Scientist: How does a small binder grip a helical surface where methionines and aromatic rings lie among charged side chains? It has to bury the greasy parts without stranding the polar ones. The target is a cation-binding protein from Alphaproteobacteria, and the binder has 65 residues.

Target sequence: MLIYLQLRNCPITKIEWWLLMQSTEANRFSLNYRNGLPQDLLQLCAKYPRETWDKHPNLGERVQFWLSRHDMFREMIVMLEDCCQKLSNNLIDAEEFSQWFIPRLSFLLNHLDLHHKVEELHLFPIFAAAETKLIDGFSILETDHQSIHLFADNLKTELQALFELKNKPRDEVKRAGENSTMKFATLSKGLVSHLNDEEDLIVPIVLYHSEESLGLI

Starting binder: MSSLESYIKQLKWIYDFYSKYMPPDFRKEFREIYKKAKRKLREHGKTDEEREKIFNKYMYAMIAL

In silico complex, binder last:
Amino acid sequence: MLIYLQLRNCPITKIEWWLLMQSTEANRFSLNYRNGLPQDLLQLCAKYPRETWDKHPNLGERVQFWLSRHDMFREMIVMLEDCCQKLSNNLIDAEEFSQWFIPRLSFLLNHLDLHHKVEELHLFPIFAAAETKLIDGFSILETDHQSIHLFADNLKTELQALFELKNKPRDEVKRAGENSTMKFATLSKGLVSHLNDEEDLIVPIVLYHSEESLGLI
Amino acid sequence: MSSLESYIKQLKWIYDFYSKYMPPDFRKEFREIYKKAKRKLREHGKTDEEREKIFNKYMYAMIAL
């Protein structure tokens, strides 16, 4: 726990951080512009290419469970993208879209929130302590969590407000739904990129050290 | 038709979907949380506000297992 607080080498206060996030929307979700982690954070990853993970003896039950959560998130992203595609192709109307999409988006976001809290409080400190040269990677991942949650919460709130407006013209509701599908595409691209980078940073640490050596078992 | 049946339907979807990702050791407790959630919605969900609170409580419990 406390070691993670040391990894947050941020000289600005929480209020100043909040104000910075409000001033630039593109900066708050810069995930969409990142193309993998910085090269200096990928040295251990280069030793353990993804295609070798399944056969490695140190791929234990704890990291396999953690990876399965990421697989669930990817399945939900695909499911929600398919729903967005149906709206865009006029296969469902905005009411059908909202009734199906909003509850499932809510489940995804609540699960991501818990998953990210567990990572930040219980997992990242272990991995950062085991590989101190990778500390900046965990700061990047924590910033990603903040960006994902803020953007996703705003999208959910916008969708709920629109769904509750009974007197809006049908064309206005449809255009708002299409705008929401574009925003979800942005979120889903960022979230997939984040999950990939998280795995590239963490799985090699587990394969190098073992779950037992890390104290995960 | 609205609210109670809608929440029961959402709860069933969560149970069916998330069961695929539930490790064997947690499946019994997961099922019991789902059963309890349905019971509490039917017994105490008289208004949409009460239903939403009950639903969110048990959705979090199913996730946080």

Colleague: The structures, like every gain or loss of binding, are computed, with no measurement to confirm them. Each design is compared with the reference, the best so far, which is initially the starting binder.

Scientist: Should I expect Y21W with A64L to boost binding?

Colleague: No, expect a decline. In the binder's first helix, Tyr21 lies against target Asp71, Met72 and Glu75, hydrogen-bonding to Glu75. Tryptophan keeps the packing but loses that bond, which may outweigh the closer contact that Leu64, in the third helix, makes with target Leu114.

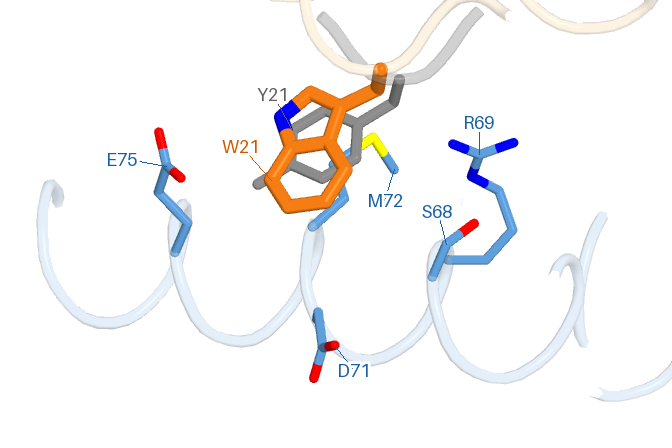
Y21W near target Asp71, Met72 and Glu75, with the old side chain gray, the new one orange and target residues blue. In every panel, a dashed line is a polar contact in that particular model; a bond that most other predictions lack is treated as absent in the text.

Scientist: Is it true that Y18M with M59E would leave binding unaffected?

Colleague: No, predicted binding rises, and this becomes the reference. Met18, in the first helix, gives up tyrosine's contact with target Met72 and hydrogen bond to His111, but still touches Phe107 and His111. Glu59, in the third, stays against target Phe107 and turns simple packing on Asn110 into a hydrogen bond. That polar pairing may help, though neither change is tested alone.

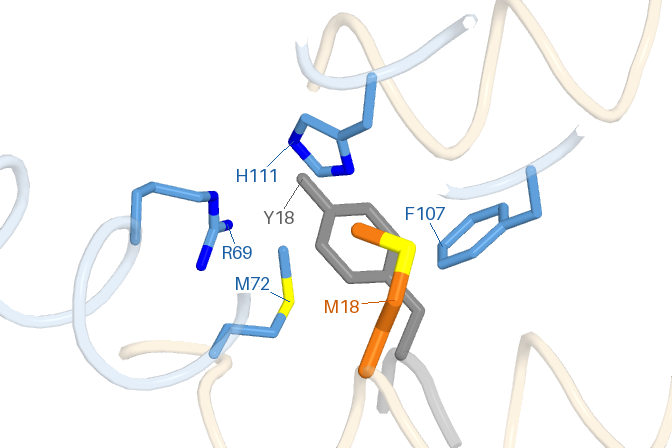
Y18M near target Met72, Phe107 and His111.

Scientist: What do K20E, P23I, E59R and I63F do to predicted affinity?

Colleague: They lower it sharply, leaving no reliable binding pose. In the reference, Lys20 forms a salt bridge with target Glu75, so a glutamate there could repel. The contacts of loop residue Pro23 with target Phe65, and of Glu59 and Ile63 around target Phe107, are also at stake.

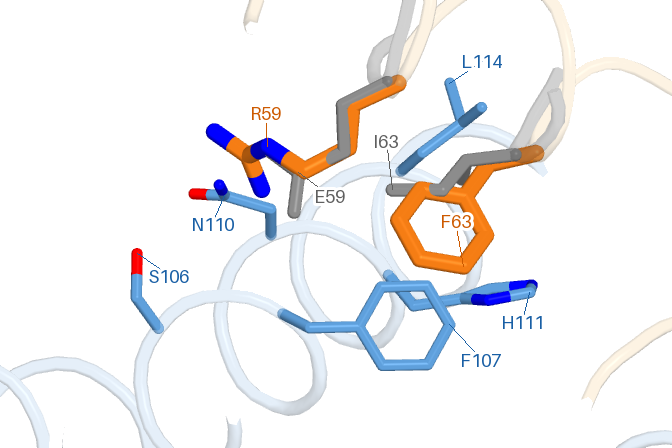
I63F and E59R overlaid on the earlier pose, near target Phe107, Asn110 and His111.

Scientist: Sort S2M, Q10L, F17V and R27K, together, into a bin: stronger, weaker or unchanged.

Colleague: Stronger, by prediction, and all are carried into the new reference. Near the binder's N-terminus, Met2 reaches target Pro103, which serine did not. Leu10 trades glutamine's hydrogen bond to the Pro103 backbone for packing against both Pro103 and Arg104. Val17 covers less than phenylalanine but keeps target Met76 and Met79, while binder Trp13 shifts from target Phe107 to Trp100. Position 27 stays off the interface. Better nonpolar fit is plausible, but the credit cannot be divided.

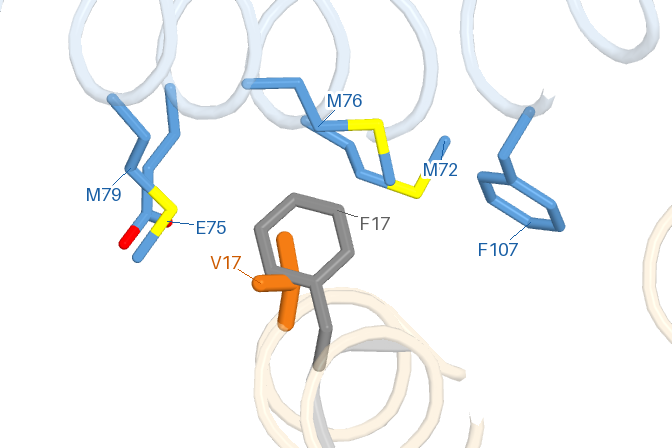
F17V near target Met76, Met79 and Phe107.

Scientist: M2L with F26L: keep or toss?

Colleague: Either, as predicted binding is about the same, so the reference stays. Leucine rests on target Pro103 as methionine does, and position 26, in the binder's second helix, has no lasting target contact.

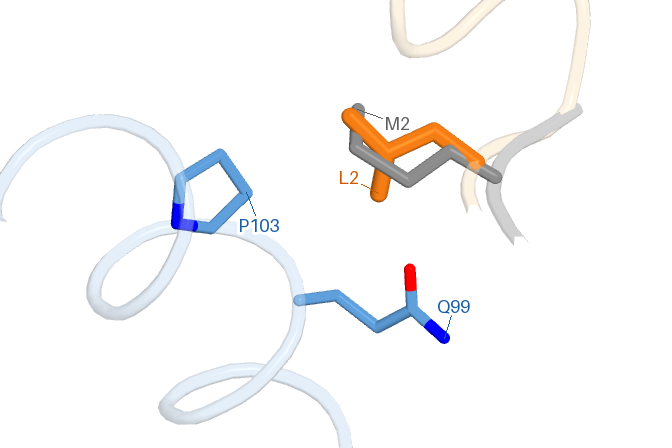
M2L near target Gln99 and Pro103.

Scientist: Is the design with Y21K, M22W, E59Y and L65Y predicted to bind less well than the reference?

Colleague: Yes, much less well. Lys21 forms a salt bridge with target Asp71 but abandons the ring's packing and its hydrogen bond to Glu75. Trp22 meets target Phe65 as Pro23 leaves it, Tyr59 still hydrogen-bonds to target Asn110, and Tyr65 makes a backbone hydrogen bond with target Arg69. The new contacts apparently cannot replace the old.

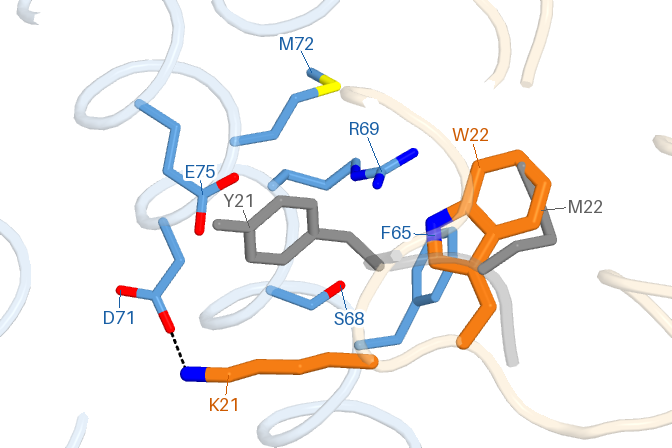
Y21K and M22W near target Phe65, Asp71 and Glu75.

Scientist: Should I expect a boost from I14L with I63K?

Colleague: No, a decline is predicted. Leu14 keeps isoleucine's contact with target Phe107. Ile63 spans target Phe107, Asn110, His111 and Leu114, whereas lysine loses Asn110 and Leu114, and binder Glu59 lets go of Asn110 too. A charge probably suits this largely nonpolar patch poorly.

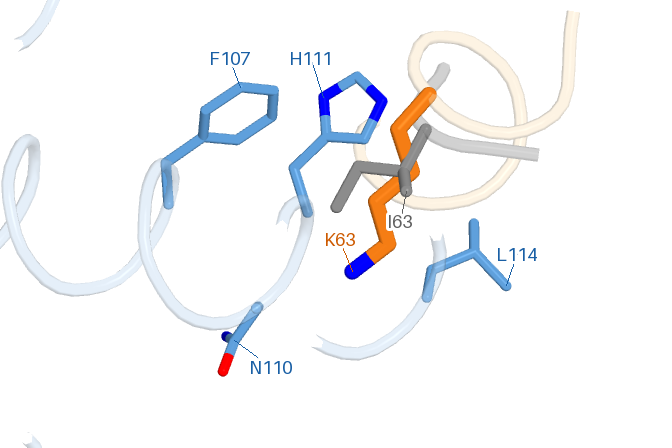
I63K near target Phe107, Asn110, His111 and Leu114.

Scientist: Would R31E with E59Q leave binding unaffected?

Colleague: Yes, essentially, in the prediction, and the reference stands. Position 31 is off the interface. Gln59 keeps the hydrogen bond to target Asn110, while binder Tyr60 takes up the packing there. Glutamate's charge therefore seems dispensable.

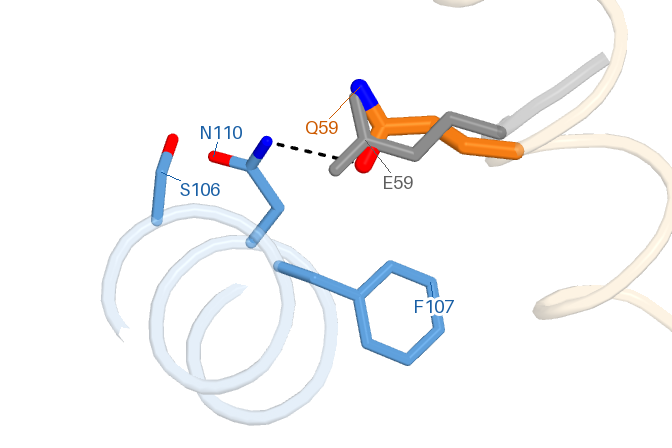
E59Q near target Phe107 and Asn110.

Scientist: What do L10Y, I14F, M22E and I63H do to computed affinity?

Colleague: They lower it greatly. Tyr10 and Phe14 keep their predecessors' partners, Glu22 gains a salt bridge with target Arg69, and His63 hydrogen-bonds to target His111. But His63 loses target Asn110 and Leu114, Glu59 loses its hydrogen bond, and Pro23 leaves target Phe65. The bulkier rings may unsettle the fit.

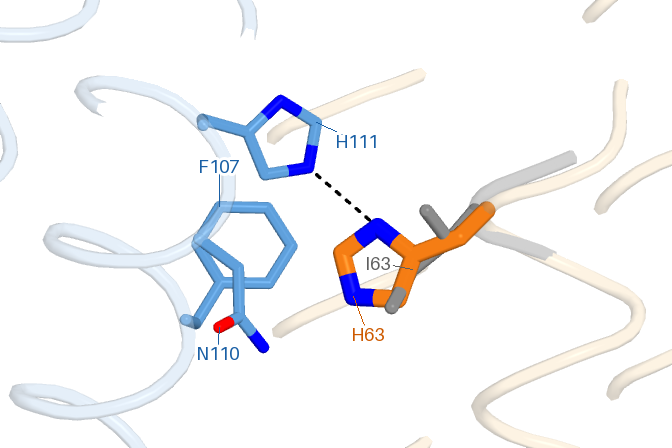
I63H near target Phe107, Asn110 and His111, with the old binder overlaid on the new pose.

Scientist: Stronger, weaker or unchanged for K9R, I14M, K20F and Y21F?

Colleague: Far weaker, as modelled, with no dependable pose. Lys9 only grazes target Arg104, and Ile14 touches Phe107. The phenylalanines remove both the charge and the hydroxyl that engage target Glu75, which could leave its carboxylate without a partner.

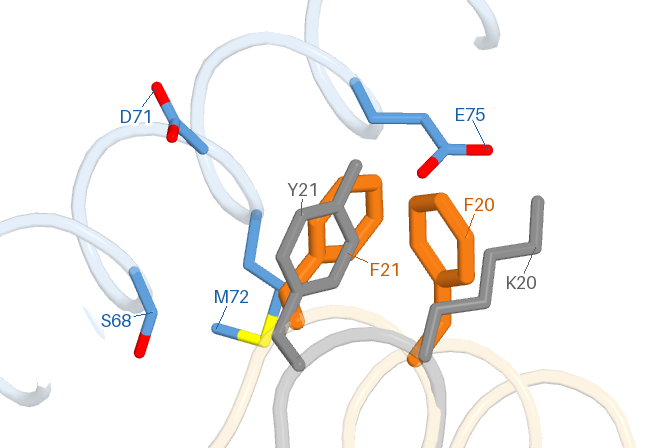
Y21F and K20F overlaid on the earlier pose, near target Asp71, Met72 and Glu75.

Scientist: Keep or toss K20E with F26Y?

Colleague: Toss; predicted binding worsens drastically and no convincing pose emerges. Binder Phe26 has no steady target contact and tolerated leucine, so suspicion falls on reversing the charge beside target Glu75, although tyrosine could also disturb the binder's fold.

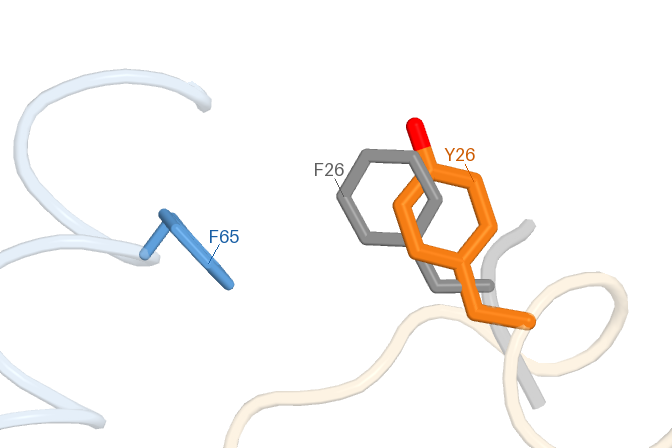
F26Y overlaid on the earlier pose, near target Phe65.

Scientist: Is binding predicted to be poorer with W13I, V17S, P23V and I63W?

Colleague: Yes, far poorer, and the pose is uncertain. In the reference, Trp13 spans target Met76, Met79, Trp100 and Arg104, with Val17 sharing the methionines. Shrinking one and making the other polar probably uncovers that surface. Val23 may also alter the loop, and Trp63 may crowd its site.

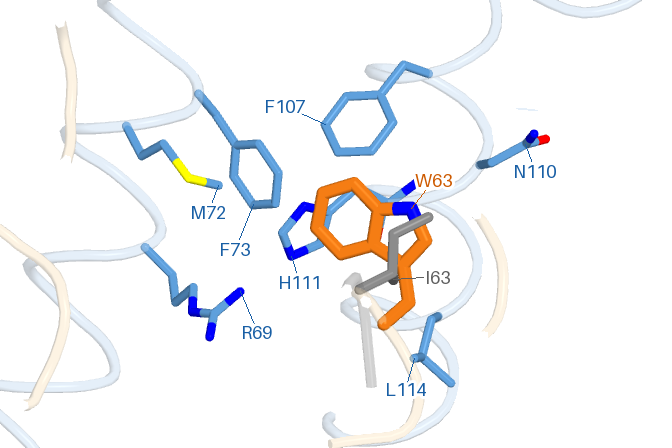
I63W overlaid on the earlier pose, near target Phe107, His111 and Leu114.

Scientist: Should I expect I14H, M18Q, I63E and L65V to improve binding?

Colleague: No, expect a steep decline, without a trustworthy pose. Binder Ile14, Met18 and Ile63 surround target Phe107, and polar replacements would be costly to bury against its ring. Binder Leu65 makes only glancing contacts.

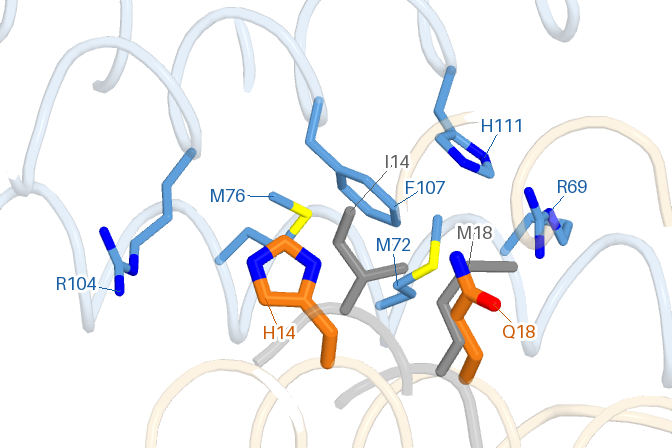
M18Q and I14H near target Met72, Phe107 and His111.

Scientist: Is it true that I14N with V17N would make no difference?

Colleague: No, predicted binding drops. Asn14 still touches target Phe107, but Asn17 loses Met76 and keeps only Met79. These nonpolar neighbours presumably offer amides little in return for shedding water.

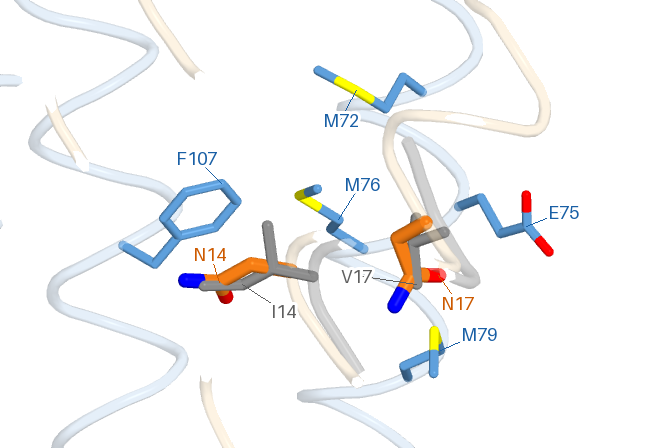
V17N and I14N near target Met76, Met79 and Phe107.

Scientist: What happens to predicted affinity with I14V, K20F, E59D and I63V?

Colleague: It falls a long way, and no pose is credible. The salt bridge to target Glu75 is removed, while the other changes shorten side chains that meet target Phe107, possibly leaving gaps.

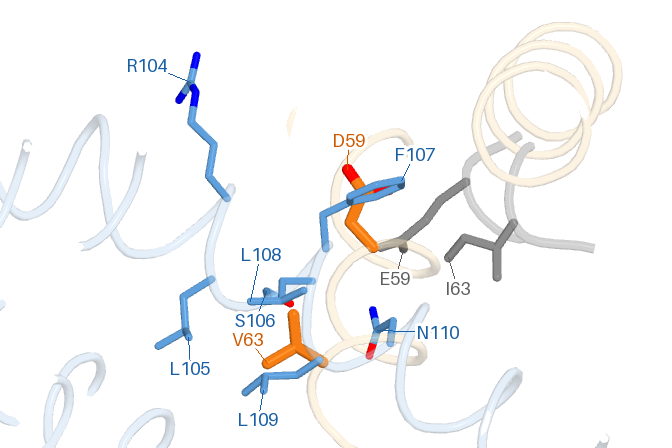
I63V and E59D overlaid on the earlier pose, near target Phe107 and Asn110.

Scientist: Which bin for K9R, I14F, F26R and I63A?

Colleague: Much weaker, by prediction, and the binder docks differently. Phe14 and Ala63 leave target Phe107 and touch Leu114. Arg9 pairs with target Glu61 but sits near the like charge of Arg62, and Arg26 makes no steady contact. The contacts don't reveal which change drives the move.

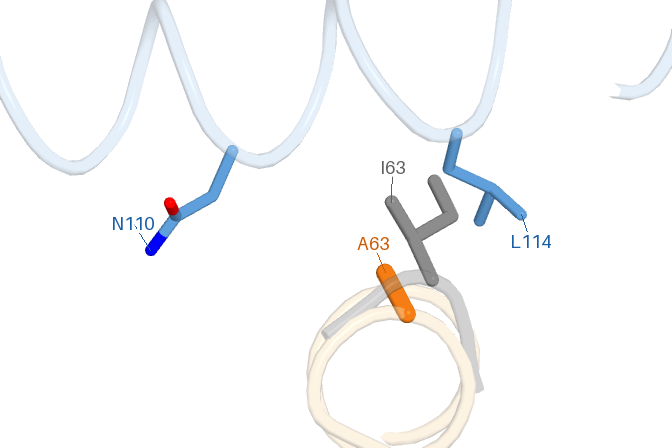
I63A near target Asn110 and Leu114, with the old binder overlaid on the new pose.

Scientist: And Y21E with M22L: keep or toss?

Colleague: Toss; computed binding is far worse. Glu21 touches target Ser68 and Met72, but puts a negative charge near Glu75, where tyrosine made a hydrogen bond. Leu22, like methionine, only brushes the target, so repulsion and lost ring packing are the likelier causes.

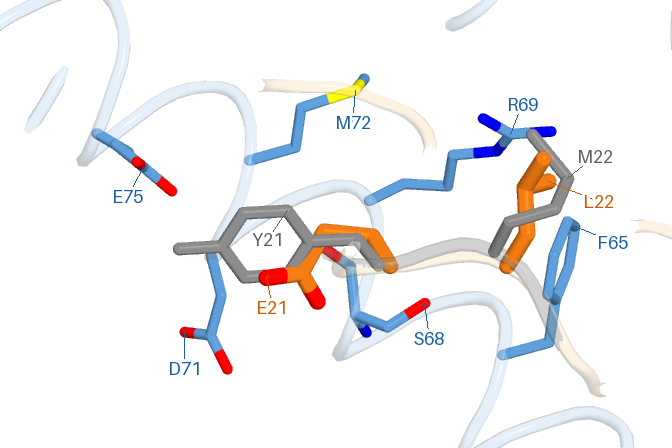
Y21E and M22L near target Ser68, Met72 and Glu75.

Scientist: Which design comes out best overall?

Colleague: The one carrying S2M, Q10L, F17V, Y18M, R27K and M59E. It is predicted to bind better than the start, with a confidently modelled interface.

Final binder: MMSLESYIKLLKWIYDVMSKYMPPDFKKEFREIYKKAKRKLREHGKTDEEREKIFNKYEYAMIAL

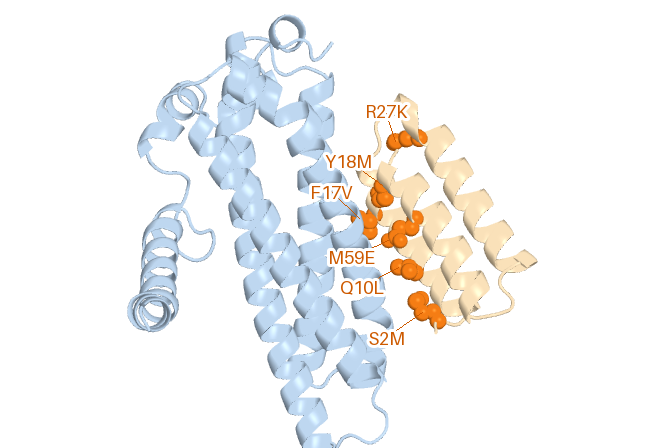
The final complex, with the target pale blue, the binder pale orange and side chains that differ from the start as orange spheres.

Scientist: So what does this target want from a binder?

Colleague: The predictions favor nonpolar coverage with a few well-matched polar partners, though the changes come in groups, so individual roles are inferred. Binder Trp13 and Val17 cover target Met76 and Met79. Leu10 and either methionine or leucine at position 2 cover target Pro103, and Pro23 meets target Phe65. Around target Phe107, medium-sized hydrophobic side chains do best: Ile14, Met18 and Ile63. Target Glu75 is best served by the charge of Lys20 and the hydroxyl of Tyr21, and target Asn110 by glutamate or glutamine at binder position 59.

The predictions disfavor acids at binder positions 20 and 21, polar groups on the nonpolar patches, and larger or smaller replacements for Ile63. A new salt bridge elsewhere does not appear to repay the loss of those contacts.